User: The target is the RNA-binding protein Hfq from Bacillota.

Target sequence: MQNKINLQDNFLTRARRGKLNVTVFLMNGYQLRGVIAGFDPFVVVLMTDNKQQVIYKHAISTIVPERALELEAAVD

Starting minibinder: SVAERLEAYRRRSEEAVRRGDPDEVVRLLEEAARELGPAGARRLAREVVRRWLKIQGNFSFAFFDRINRVINQ

In silico complex, binder last:
């Protein structure tokens, strides 16, 4: 339990803190652009042009940030 | 030695990352976990993830979930 690593949560936390613009590629081929405003175990909230879009994590294929993001989170 | 094997895994994984080959990355992490134990695999994974995000610039949920499963065993 206390040693579980979640790389998705680590990435989302850093992307949210960095206020980086990202492109979210959905499993159905659609793309959304914006800033990650928040997330929980099931959804990611993306802010696009002052609109909030709630995206199920299971619908997400890939997230591409506009610039490189360093993960500081230890995998311990 | 363990250090030499870890360095060999590091070199092989770096090549896989440069090629953008997620299947090879996962395979190497699985081998490292078996040969070097979970702690060794976690050390390798930290470097691999960092380099993947720097070099390939994308975060694939499915790919990184496979990594989670290897390093959380």
């Amino acid at each position: 339990m206390q040693n579980k690593i979640n790389l998705q949560d680590n990435f989302l936390t850093r992307a949210r803190r960095g206020k980086l613009n990202v492109t979210v590629f959905l499993m159905n081929g659609y793309q959304l652009r914006g800033v990650i405003a928040g997330f929980d175990p099931f959804v990611v909230v993306l802010m696009t042009d002052n609109k909030q879009q709630v995206i199920y994590k299971h619908a997400i294929s890939t997230i591409v940030p506009e610039r490189a993001l360093e993960l500081e989170a230890a995998v311990d | 030695s363990v250090a030499e094997r870890l360095e060999a895994y590091r070199r092989r994984s770096e090549e896989a990352v440069r090629r953008g080959d997620p299947d090879e990355v996962v395979r190497l992490l699985e081998e490292a976990a078996r040969e070097l134990g979970p702690a060794g695999a976690r050390r390798l994974a930290r470097e691999v993830v960092r380099r993947w995000l720097k070099i390939q610039g994308n975060f694939s949920f499915a790919f990184f979930d496979r990594i989670n499963r290897v390093i959380n065993q």

Expert: Every structure and binding outcome here comes from computation rather than experiment.

User: What does F64L do in the binder's fourth helix?

Expert: Predicted affinity is much lower, so the starting design stays. F64 rests against target L7, and leucine touches both L7 and Q8. However, binder F59 loses its packing with those same residues, which suggests that the larger ring helps organize this patch.

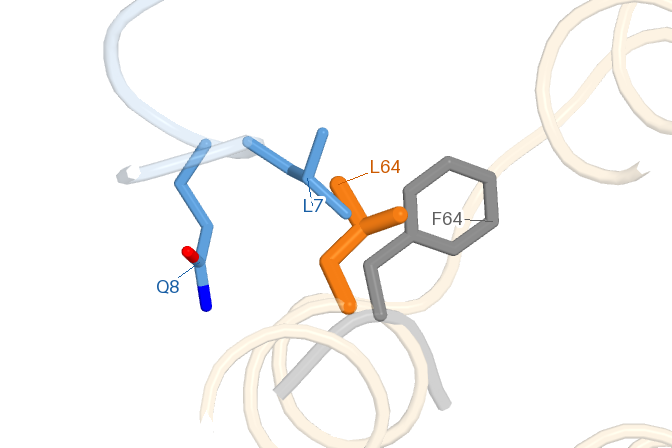
F64L beside target L7 and Q8, with the old side chain gray, the new one orange and target residues blue. The close-ups each come from a single predicted structure, whose polar contacts are dashed; the text follows the consensus of the predictions, so the two can differ.

User: What about S60D, in the loop before that helix?

Expert: This variant is expected to be a stronger binder and becomes the current lead. Serine and aspartate both only graze target S61 and T62, so the contacts do not explain the gain.

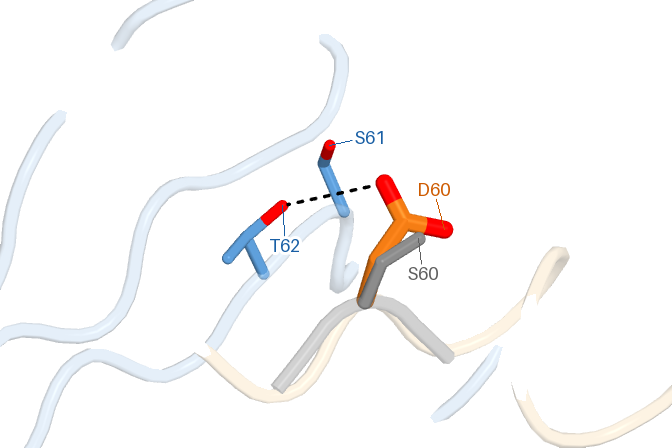
S60D with target S61 and T62.

User: And K54R in helix 3 with N68Q in helix 4?

Expert: Predicted affinity is about the same, and the pair is not kept. Either basic residue at 54 just brushes target A68. The longer amide at 68 keeps a hydrogen bond to the target backbone at L7, loses the one at I5, and shifts its packing toward I5.

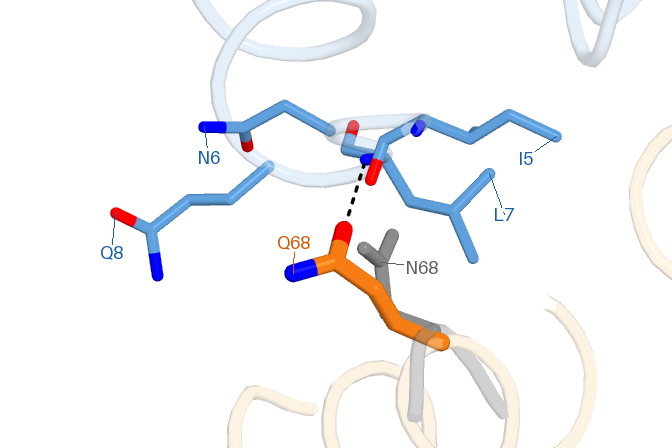
N68Q with target I5, N6, L7 and Q8.

User: How does R46M in helix 3 fare?

Expert: It is expected to make little difference, so R46 stays. Methionine reaches target L7 where arginine has no stable partner, while binder R42 loses its hydrogen bond to the backbone of target N3.

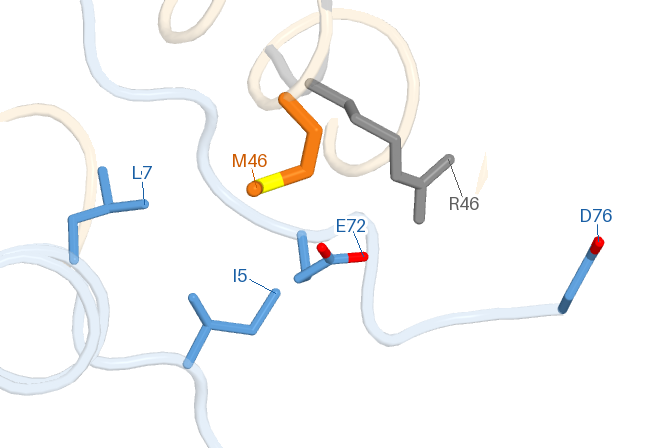
R46M with target I5, L7, E72 and D76.

User: What happens with L53N in helix 3 and N72Q near the C-terminus?

Expert: Together they are expected to hurt badly. L53 lies against target L71, whereas asparagine bonds to the backbone of target L69. Q72 retains the bond to target I5's backbone but loses packing with K4. Losing the nonpolar contact at 53 may matter, though neither mutation is isolated.

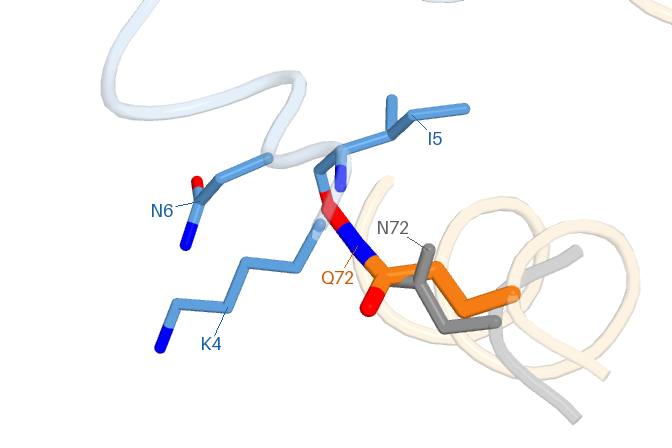
N72Q with target K4, I5 and N6.

User: And L53K alone?

Expert: Predicted affinity is far lower. Packing against target L71 disappears, and the lysine sits near the positive charge of target R14. Lost hydrophobic contact and repulsion probably both contribute.

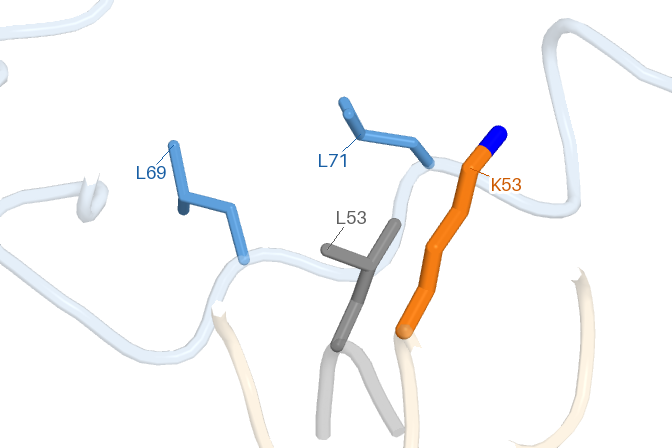
L53K with target L69 and L71.

User: What about G57V in the loop with I67M in helix 4?

Expert: This is expected to be a much weaker binder. Valine presses on target P65, which glycine only skims, and methionine preserves the contact with target L7. The loop may need glycine's backbone freedom, but the contacts give no clear cause.

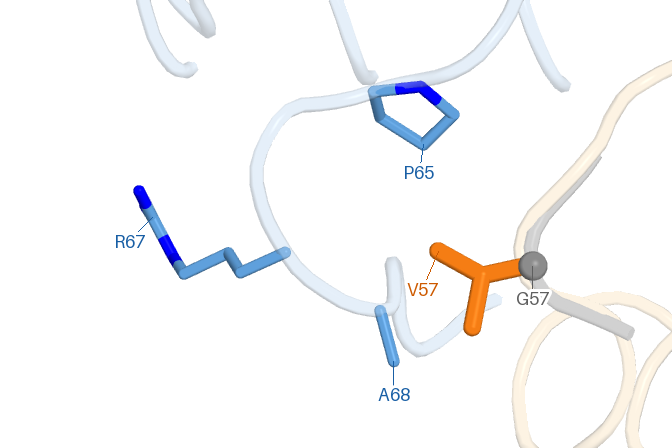
G57V with target P65, R67 and A68.

User: How do R46Y and N68Y compare with the current lead?

Expert: Their predicted affinity is much lower. Y46 gains contacts along target L71 to A74, including a hydrogen bond to E72's backbone. Yet Y68 loses the amide's bonds to the backbone of target I5 and L7, and binder F64 comes off L7. The added packing apparently cannot compensate.

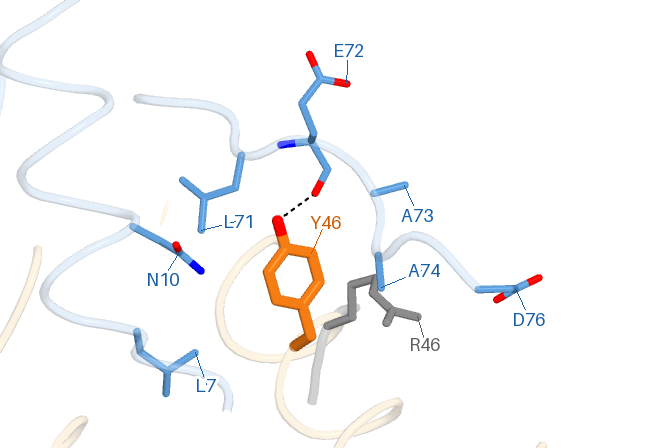
R46Y with target L7, N10, L71 to A74, and D76.

User: What about K54S with F61Y, at the start of helix 4?

Expert: The pair is expected to hurt greatly. Serine gives up a faint contact with target A68. Tyrosine keeps the ring's packing against target Q8, K57, I60 and I63. Its hydroxyl might be poorly accommodated, but the contacts do not account for the drop.

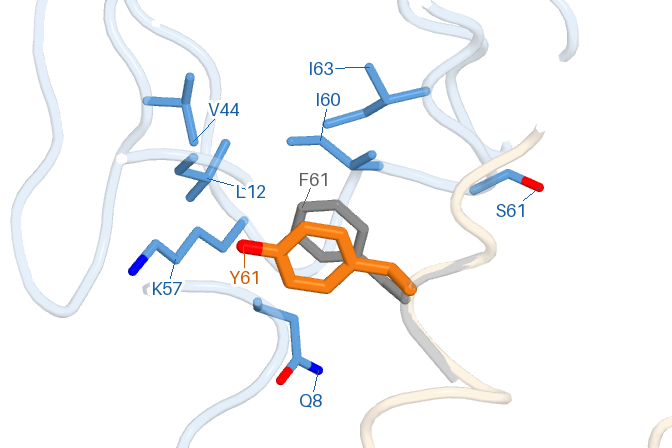
F61Y with target Q8, L12, V44, K57, I60, S61 and I63.

User: And R42Y with K54Y, both in helix 3?

Expert: Predicted affinity is lower. Y42 still touches target I5 but lacks arginine's hydrogen bond to the N3 backbone, and Y54 hardly reaches target A68. That bond also vanishes with R46M at no evident cost, so it is a doubtful explanation.

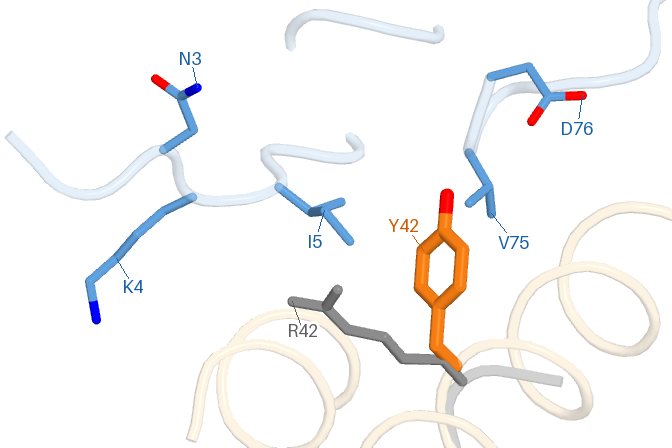
R42Y with target N3, K4, I5, V75 and D76.

User: What comes of V49K in helix 3 with N72D?

Expert: The variant is expected to be a far weaker binder, and it has no reliably predicted bound position. In the current lead, V49 nestles against target L7 and L71, and N72 bonds to target I5's backbone. Burying a charge between leucines could be costly, as could losing the amide's hydrogen bond donor.

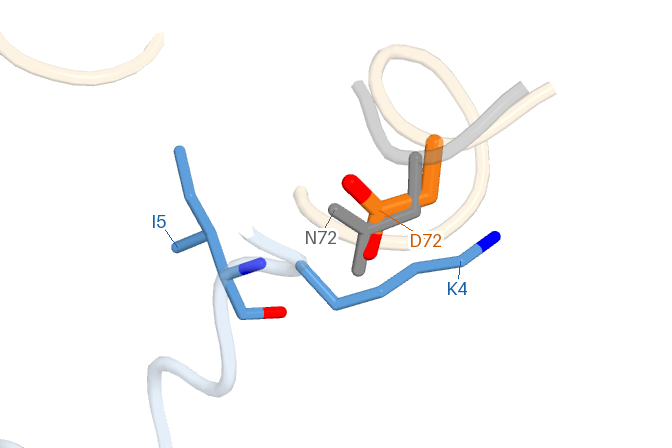
N72D laid onto the earlier design's pose, with target K4 and I5.

User: What about V49I with K54R?

Expert: Predicted affinity is higher, and both join S60D in the current lead. Like valine, I49 contacts target L7 and L71, while R54 has no lasting partner. Binder R42 moves from target N3 and I5 to V75. Isoleucine's extra carbon may fill the space better, although no variant tests it alone.

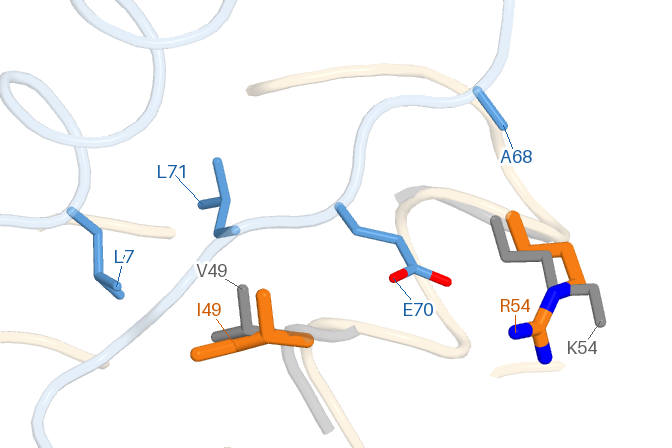
V49I and K54R with target L7, A68, E70 and L71.

User: What does R42M do?

Expert: Predicted affinity is essentially unchanged, so R42 remains. Arginine touches target V75 and bonds to D76's backbone, while methionine settles against target I5 instead, apparently an even trade.

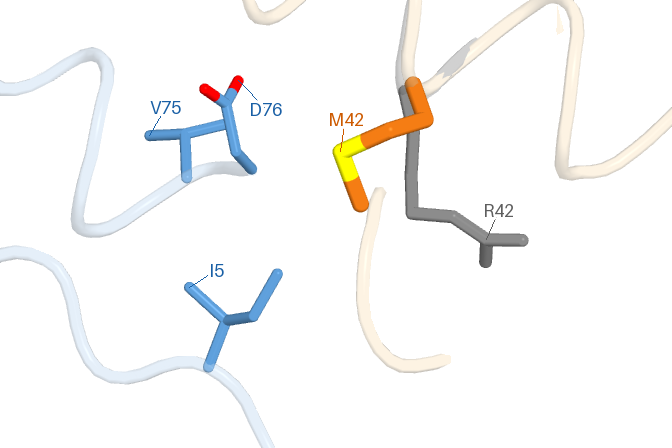
R42M with target I5, V75 and D76.

User: And A41L in helix 3 with N68Q?

Expert: These mutations are expected to help, and both enter the current lead. Neither residue at 41 makes a stable target contact. Q68 keeps the bond to target L7's backbone, drops one to Q8, and extends its packing to I5 and N6. Binder F59 also gains target L71. Since N68Q appears earlier in a neutral pair, the credit cannot be assigned.

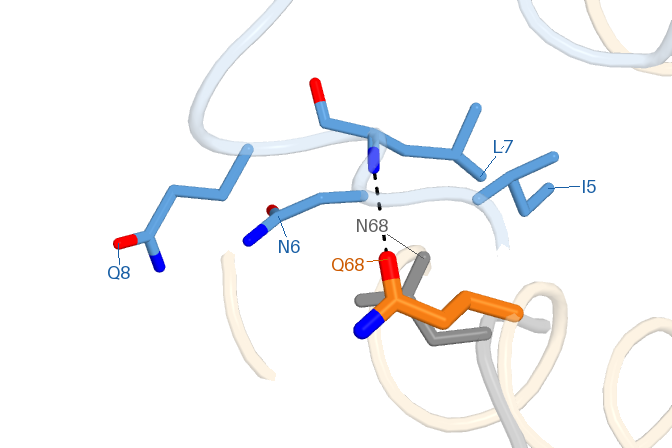
N68Q beside target I5, N6, L7 and Q8.

User: How about D60T with Q68M?

Expert: This is expected to be a much weaker binder, and neither is kept. Both D60 and T60 hydrogen bond to target T62. Methionine covers target I5, N6 and L7 as glutamine does, but loses the bond to L7's backbone. That loss is a plausible cause, though removing the charge at 60 could also matter.

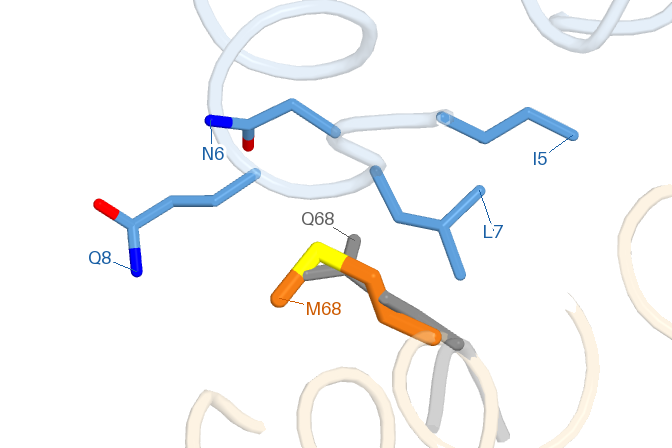
Q68M with target I5, N6, L7 and Q8.

User: What does L53Y do?

Expert: It is expected to hurt substantially. Tyrosine keeps contact with target L71, adds P65, A68 and L69, and bonds to L69's backbone. Meanwhile, binder I49 and F59 both lose target L71, suggesting that the bulky ring disrupts their shared packing.

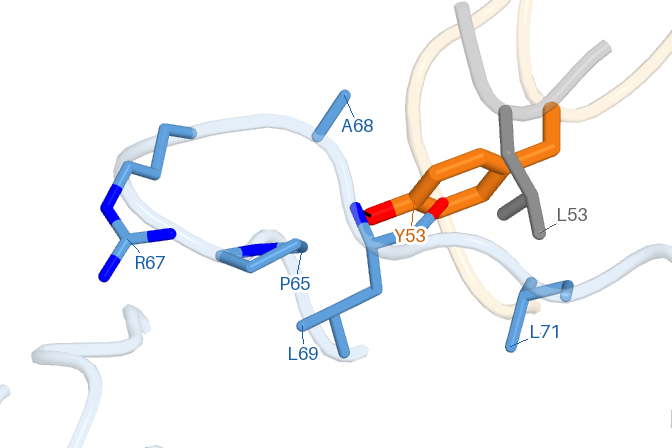
L53Y with target P65, R67, A68, L69 and L71.

User: Which design comes out best overall?

Expert: The one carrying A41L, V49I, K54R, S60D and N68Q. Its predicted affinity is far higher than the starting design's, and its interface is confidently modelled.

Final sequence: SVAERLEAYRRRSEEAVRRGDPDEVVRLLEEAARELGPAGLRRLAREVIRRWLRIQGNFDFAFFDRIQRVINQ

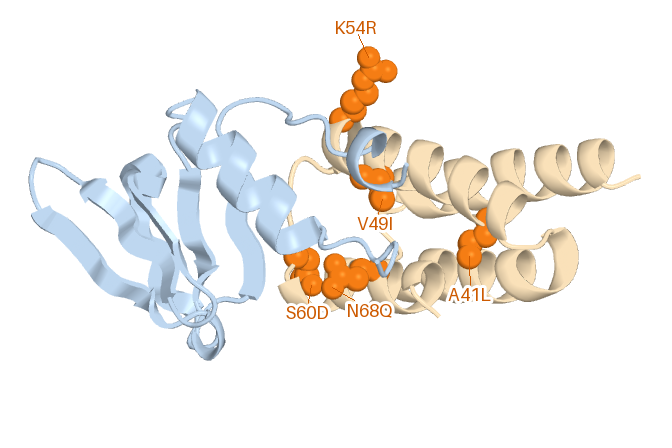
The final complex, with the target pale blue, the binder pale orange and side chains that differ from the start as orange spheres.

User: What does this target want from a binder?

Expert: The predictions favor a closely fitted hydrophobic cluster around target L7 and L71, built from binder I49, L53, F59, F64 and I67. They prefer a branched aliphatic residue at 49, leucine at 53 and phenylalanine at 64. Alongside it, binder F59 and F61 pair with the backbone of target I63 and S61, and aspartate is favored between them at 60. Amides at binder 68 and 72 suit the target backbone at L7 and I5, while binder I71 bridges target I5 and V75.

Binder positions 42 and 46 tolerate methionine. The predictions disfavor lysine or tyrosine at 53 and leucine at 64. On the less certain evidence of paired mutations, they also argue against a charge at 49, replacing G57 or F61, and removing the amides at 68 and 72. Extra contacts are a poor guide when they displace the cluster's existing packing.